A phenylalanine on a loop, beside a helical patch of leucines and alanines, is the landmark of this site on the electron transport protein SCO1/SenC from Burkholderiaceae.

The target sequence is: MTALTRRKILRATALAVTAAVSPKVYAQHGNMGPVRPPVRLTDVSVVDQTGTTRPLEELLREGVTAVQTIYTGCSSVCPLQGALFGAVQDRMLQARTRYPIRLLSIGIDPFGDVPSALREWLARFNAGPGWDAVTLAPDAVDRTRAELAGRASLPSNIADHSTQVYCFDHNAMLRWRSADFPRVEEVCDVLGALGV

The starting design, an 81-residue minibinder that faces the site with its first and third helices, is: QESPEEIIIRESIADMLELFVAKFDAEQRGHPPLPASLRTAKRRLREAIRRYRNGEISDEELVAAFMEFLDEIEEFRRRNQ

Predicted complex (target, then binder):
């Protein structure tokens, strides 16, 4: 892909991001697409990859955030989630937005997702500034997962662990839920639209 | 039966992993040759990506190849600290 072609793609992506937030694109009833009304999570304390405890809402208010749930001991689909956020990070370094774009990986296995494991996860996928990982206290895991998904989930083989991406606006309000394994371009489009 | 959306997702994952490998290759340019085990893992990952794009292998098989490559990178970095 040439430099000129990449510039055209980025400009088209910005315009498509506005259109992608519209109700007619990926407007699905239930637990994916635009979130109406927007959801505010019950705030909880999280521990980040540096071992620092802070409120989850405080992190979400630092910008427009794409959120994923992971667990670092996962050898199934979680590595692909890391690669996905790596690609989103790489694309969003060139985005021109009013609010900073951030990525947040929420560990859902508090026993295994200790700060050092979160750091190793982030390092494997070349995470730079603006991509953080946190773990939830054990008693917050189920509520947070349910609020993100907007439902009580039913177990499935691969999707026992959601591969959705959840996008929050700068006021820490959940605005969009993807389908499982969303396209990089789709996530970037939503983040760009929310970041204006 | 695979929907159009599932095909797009599969192709997008393959593209993403090809970029991961290409970035790794770019970072290694000008350095001594990689260990045989890491070169083998990279070759296996490229083949897995190709097969995955064509619908020939599962998500789990692709992930196994990717994890093998990541593990070899981590071992290589540890030995060369």
């Amino acid at each position: 892909m040439t430099a000129l072609t990449r510039r055209k793609i980025l400009r088209a992506t910005a315009l498509a991001v506005t259109a992608a937030v519209s109700p007619k694109v990926y407007a699905q009833h239930g637990n994916m697409g635009p979130v109406r009304p927007p959801v505010r999570l019950t705030d909880v304390s999280v521990v980040d990859q540096t071992g620092t405890t802070r409120p989850l809402e405080e992190l979400l208010r630092e910008g427009v955030t794409a959120v994923q749930t992971i667990y670092t001991g996962c050898s199934s689909v979680c590595p692909l989630q890391g690669a996905l956020f790596g690609a989103v990070q790489d694309r969003m370094l060139q985005a021109r937005t009013r609010y900073p774009i951030r990525l947040l990986s929420i560990g859902i296995d508090p026993f295994g997702d200790v700060p050092s494991a979160l750091r190793e996860w982030l390092a494997r996928f070349n995470a730079g500034p603006g991509w953080d990982a946190v773990t939830l206290a054990p008693d917050a895991v189920d509520r947070t997962r349910a609020e993100l998904a907007g439902r009580a989930s039913l177990p499935s083989n691969i999707a026992d662990h959601s591969t959705q991406v959840y996008c929050f606006d700068h006021n820490a309000m959940l605005r969009w839920r993807s389908a499982d394994f969303p396209r990089v371009e789709e996530v970037c489009d939503v983040l760009g639209a929310l970041g204006v | 039966q695979e929907s159009p959306e599932e095909i797009i997702i599969r192709e997008s994952i393959a593209d993403m992993l090809e970029l991961f490998v290409a970035k790794f290759d770019a970072e290694q340019r000008g350095h001594p040759p990689l260990p045989a085990s890491l070169r083998t893992a990279k070759r296996r990952l490229r083949e897995a990506i190709r097969r995955y794009r064509n619908g020939e292998i599962s998500d789990e098989e692709l992930v196994a190849a990717f994890m093998e490559f990541l593990d070899e990178i981590e071992e290589f970095r540890r030995r060369n600290q």

Every structure and every effect on binding described here is computed, not measured in an experiment. Each trial makes a mutation in the binder and is compared with the parent sequence, meaning the best design so far.

Problem: Ile8, on the binder's first helix, rests against target Arg183. What follows from mutating Ile8 to Arg?

Solution: The mutation is predicted to strengthen binding greatly, and it enters the parent sequence. The binder shifts, with Arg8 hydrogen bonding to the backbone of target Asp180 and Phe181, and binder Ser12 to that of target Phe181 and Pro182. The gain probably reflects this new hold on the loop as a whole.

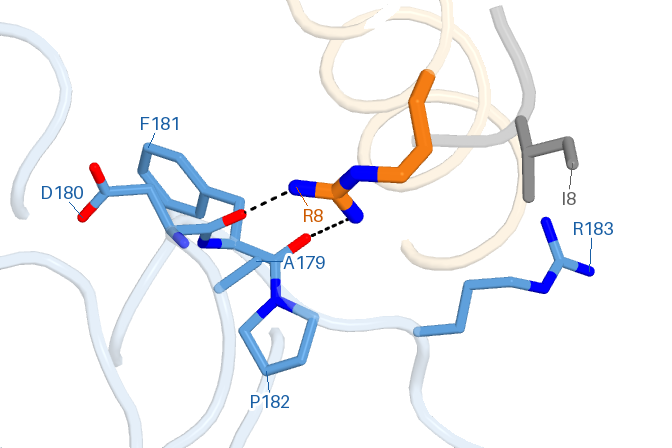
Ile8 to Arg beside target Asp180, Phe181 and Arg183, with the old side chain gray, the new one orange and target residues blue. Throughout, dashed lines are the polar contacts of just the one model drawn; the description keeps to bonds found in a majority of the models.

Problem: Farther along that helix, Lys23 forms a salt bridge with target Asp90. How does Lys23 to Phe fare?

Solution: Predicted binding is sharply reduced, so lysine stays. The pose shifts and the ring meets target Ala87, Asp90 and Arg91, but this packing apparently cannot replace the charge pair.

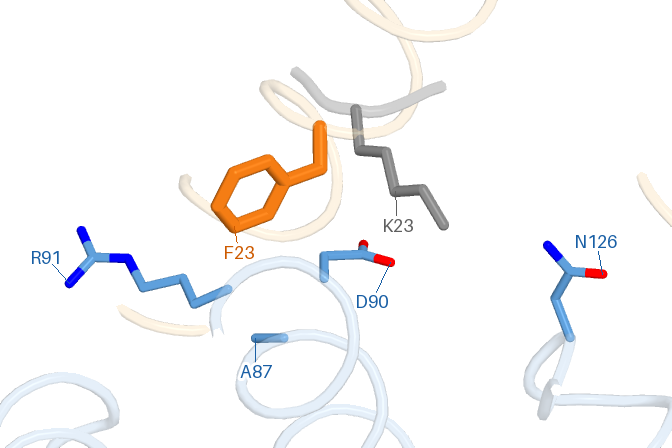
Lys23 to Phe near target Ala87, Asp90 and Arg91.

Problem: Asp59, on the third helix, has no lasting contact with the target. Does Asp59 to Glu matter?

Solution: It is predicted to be advantageous and is carried forward. Glu59 touches target Leu80, suggesting that the extra methylene supplies useful reach without altering the charge.

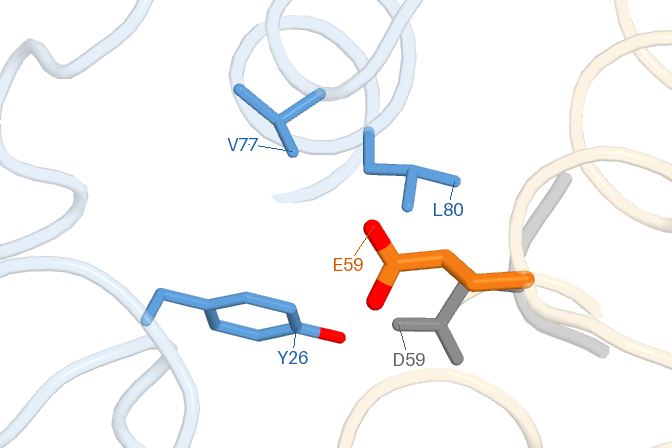
Asp59 to Glu near target Tyr26, Val77 and Leu80.

Problem: With Glu59 in place, binder Lys23 still pairs with target Asp90. What does Lys23 to Phe do in this background?

Solution: It scores below the parent sequence and is dropped. The ring lies against target Asp90 and Arg91, and binder Glu27 comes close to that aspartate. An attraction thus seems to give way to repulsion between acids.

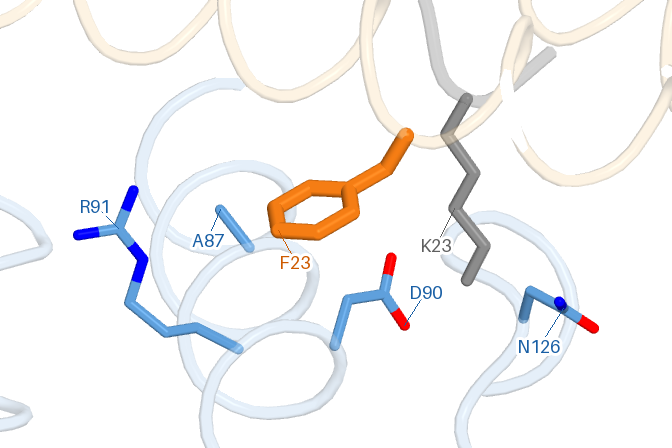
Lys23 to Phe beside target Asp90, Arg91 and Asn126.

Problem: Phe66, on the third helix, sits against target Pro79, Ala83 and Phe125. What is the effect of Phe66 to Met?

Solution: The mutation is predicted to weaken binding, and phenylalanine is retained. Methionine touches target Pro79 and Leu80 but leaves Ala83 and Phe125. A slender, flexible chain probably fills this space less well than a broad ring.

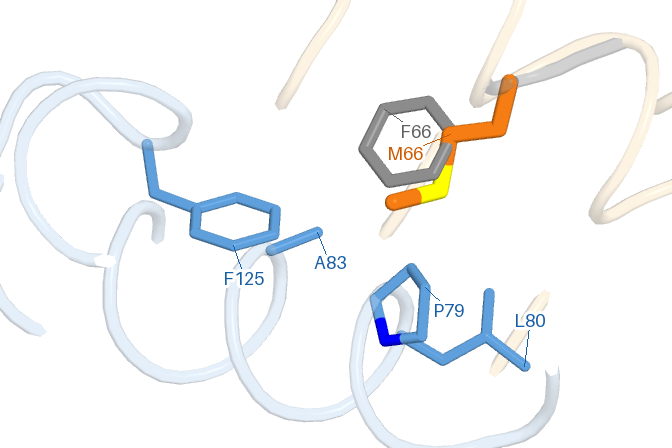
Phe66 to Met among target Pro79, Leu80, Ala83 and Phe125, with the old binder laid onto the new pose.

Problem: Binder Lys23 lies against target Asp90 as well as pairing with its charge. What about Lys23 to Leu?

Solution: This is predicted to be damaging and is set aside. Leucine still touches the aspartate but cannot form a salt bridge, which points to charge as the useful feature here.

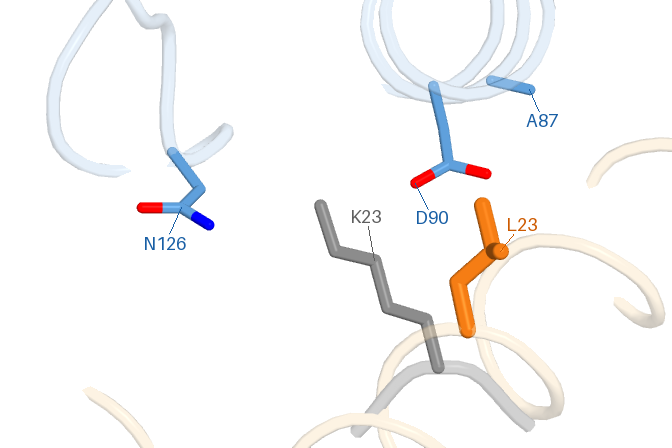
Lys23 to Leu near target Ala87, Asp90 and Asn126.

Problem: Glu6, early in the first helix, has no consistent target partner in the parent sequence. What happens with Glu6 to Gly?

Solution: Predicted binding is unchanged, and Glu6 remains. Glycine finds no partner either. The salt bridge from binder Glu74 to target Arg124 disappears while binder Glu59 gains a hydrogen bond to target Tyr26, changes that may be minor or may cancel.

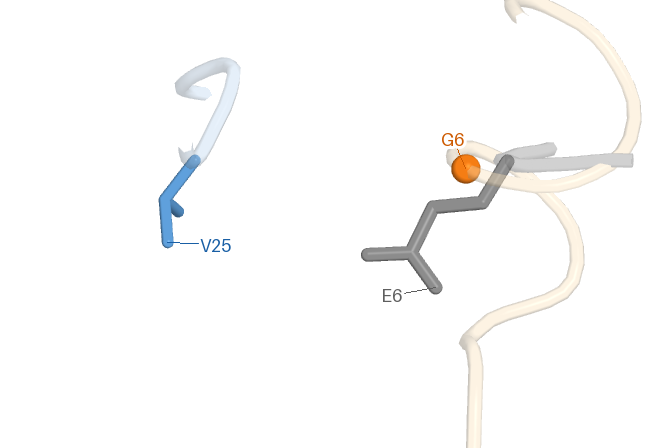
Glu6 to Gly near target Val25.

Problem: Ile9, on the first helix, leans on target Phe181. Does shortening it, Ile9 to Val, make a difference?

Solution: The variant scores level with the parent sequence and is not adopted. Valine keeps that contact and also meets target Tyr26, so the smaller side chain appears sufficient.

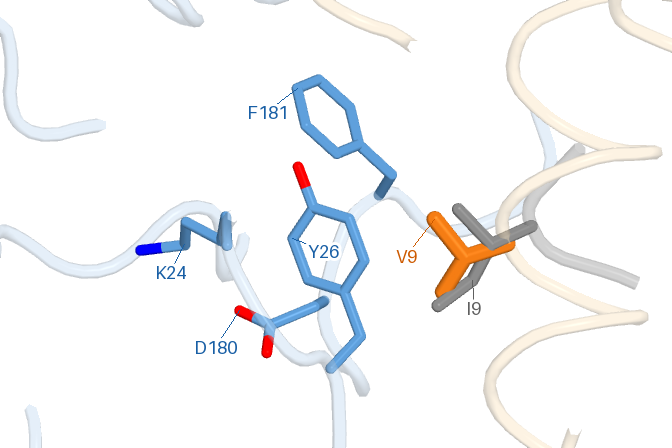
Ile9 to Val beside target Tyr26 and Phe181.

Problem: Met16, midway along the first helix, contacts target Leu80, Ala83, Leu84 and Val184. Where does Met16 to Val rank?

Solution: Predicted binding is improved, and Val16 joins the parent sequence. It nestles against target Ala83, Leu84 and Phe181. Binder Glu11 gains a salt bridge to target Arg183 and binder Arg77 a hydrogen bond to target Asn126, although binder Ser12 loses its bonds to the loop. The compact side chain may let both helices settle more favorably.

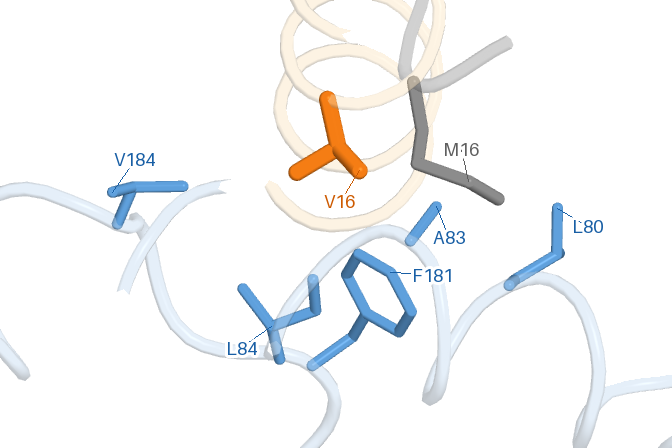
Met16 to Val among target Ala83, Leu84 and Phe181.

Problem: The salt bridge between binder Lys23 and target Asp90 persists. What comes of Lys23 to Arg?

Solution: The exchange is predicted to be tolerated, without a gain, so lysine stays. Arginine preserves the bridge and also touches target Asn126. Set beside phenylalanine and leucine, it suggests that positive charge matters more than exact shape.

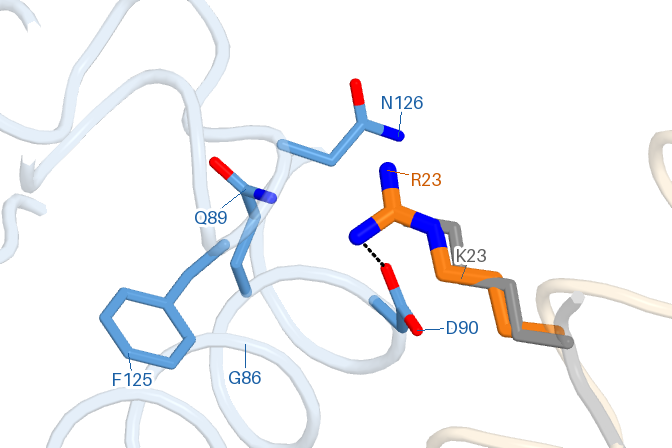
Lys23 to Arg near target Asp90 and Asn126.

Problem: Ile13, on the first helix, touches target Leu80 and Phe181. How does this spot respond to Ile13 to Lys?

Solution: Predicted binding is about the same, and Ile13 is kept. Lysine meets the same residues, presumably using its hydrocarbon stem while its charged tip stays in water.

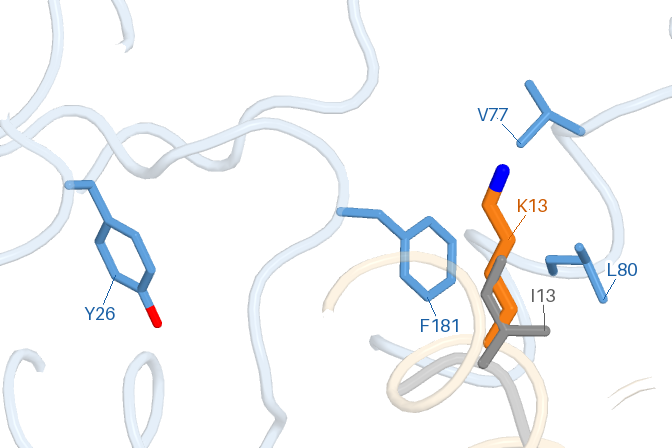
Ile13 to Lys beside target Leu80 and Phe181.

Problem: Binder Arg8 hydrogen bonds to the backbone of target Asp180 and Phe181. What should we expect from Arg8 to Leu?

Solution: Predicted binding is essentially unchanged, and the parent sequence keeps arginine. Leucine makes no stable contact, and binder Glu11 loses its bridge to target Arg183. However, binder Ser12 regains its hydrogen bonds to the backbone of target Phe181 and Pro182, so the loop can perhaps be held from either position 8 or position 12.

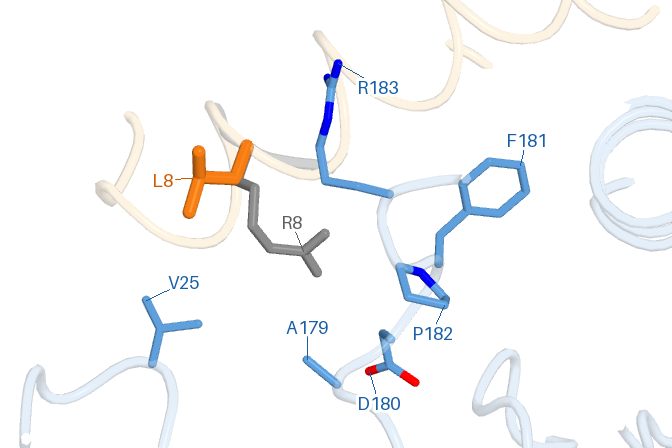
Arg8 to Leu near target Asp180, Phe181 and Pro182.

Problem: Return to binder Ile13, against target Leu80 and Phe181. What does a ring do there, in Ile13 to Tyr?

Solution: It scores alongside the parent sequence, which stands. Tyrosine adds target Val77 to those contacts, while binder Glu59 parts from target Leu80, possibly an even trade.

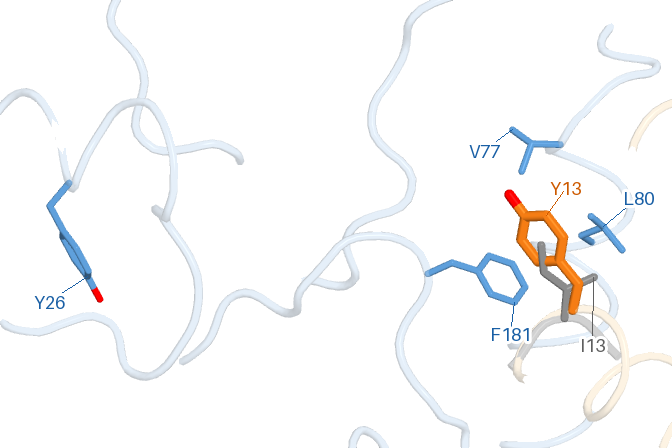
Ile13 to Tyr among target Val77, Leu80 and Phe181.

Problem: Val63, on the third helix, meets target Ser76 and Leu80. How does the larger side chain of Val63 to Ile fare?

Solution: No real change in binding is predicted, and valine remains. Isoleucine has the same partners, so its added carbon seems to find nothing new.

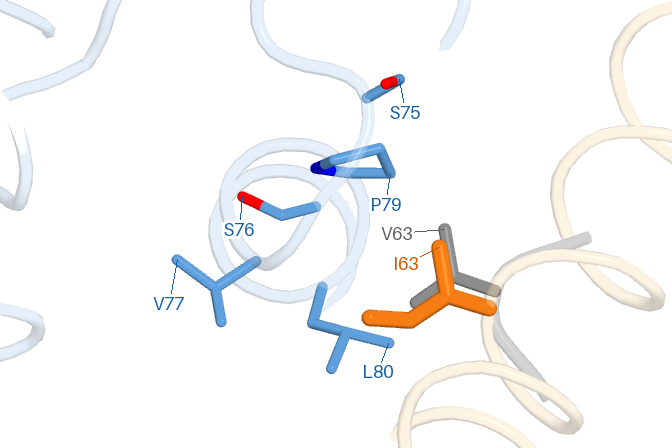
Val63 to Ile near target Ser76 and Leu80.

Problem: Against the same target residues, Ser76 and Leu80, Val63 to Thr keeps the shape but introduces a hydroxyl. What results?

Solution: The mutation is predicted to be neutral and is not carried forward. Threonine hydrogen bonds to the backbone of target Ser76 but loses touch with Leu80, and these effects may balance.

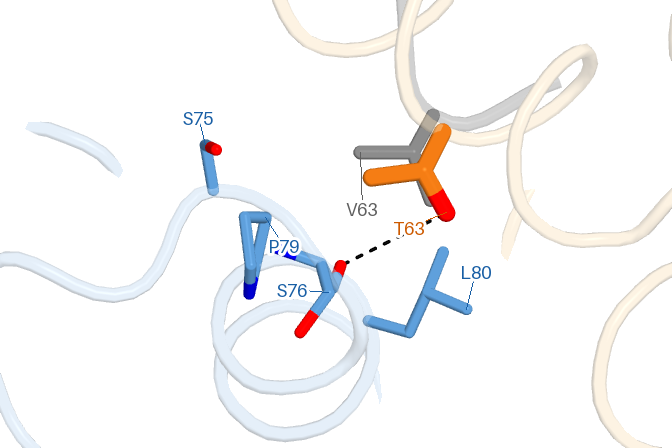
Val63 to Thr beside target Ser76, Pro79 and Leu80.

Problem: Leu17, on the first helix, rests on target Leu80. What happens when Leu17 to Glu puts an acid there?

Solution: Predicted binding holds steady, and leucine stays. Glutamate still touches target Leu80, which suggests a partly exposed position where the carboxylate can remain solvated.

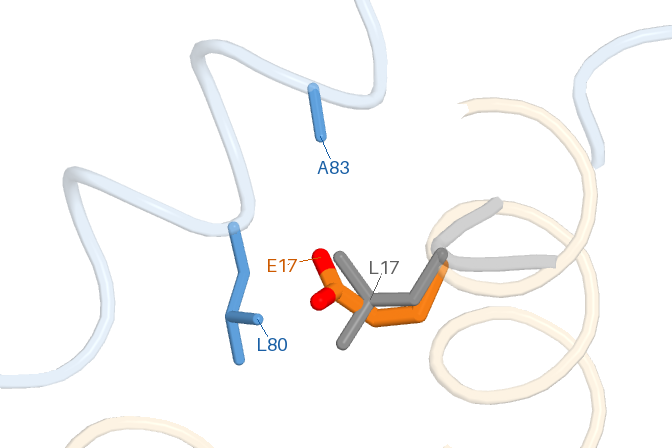
Leu17 to Glu near target Leu80 and Ala83.

Problem: Binder Ile9 now lies against target Tyr26 and Asp180. How does Ile9 to Arg compare?

Solution: It scores about even with the parent sequence and is left out. Arginine only grazes target Val77, Thr163, Asp180 and Phe181, with no salt bridge. The contacts do not clearly explain why the looser fit costs nothing.

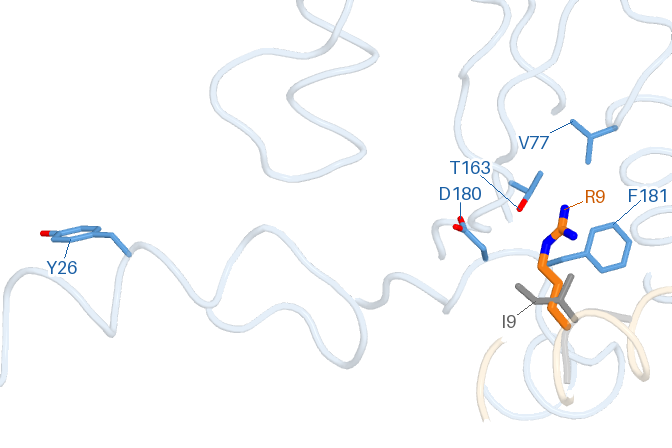
Ile9 to Arg near target Tyr26, Asp180 and Phe181.

The best design overall combines Ile8 to Arg, Asp59 to Glu and Met16 to Val, and is predicted to bind far better than the start, through a confidently modelled interface. Its sequence is: QESPEEIRIRESIADVLELFVAKFDAEQRGHPPLPASLRTAKRRLREAIRRYRNGEISEEELVAAFMEFLDEIEEFRRRNQ

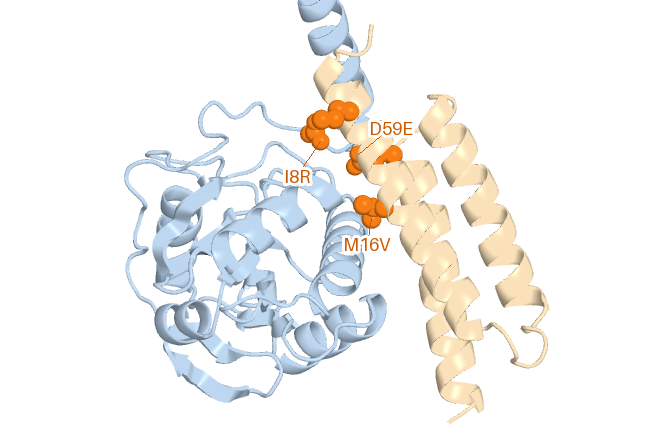
The final complex, with the target pale blue, the binder pale orange and side chains that differ from the start as orange spheres.

What, then, does this target want? The predictions favor hydrogen bonds to the backbone of the target loop around Phe181, supplied by binder Arg8 or Ser12. On the target's hydrophobic patch, they favor a compact valine at binder position 16, against Ala83 and Leu84, and phenylalanine at binder position 66, spanning Pro79, Ala83 and Phe125. They also favor lysine or arginine at binder position 23, opposite target Asp90, and the reach of glutamate at binder position 59, toward target Leu80 and Tyr26.

Binder positions 6, 9, 13, 17 and 63 accept the mutations tried with little predicted effect. The changes to avoid, by these predictions, are an uncharged hydrophobic side chain at position 23 and methionine in place of the ring at position 66.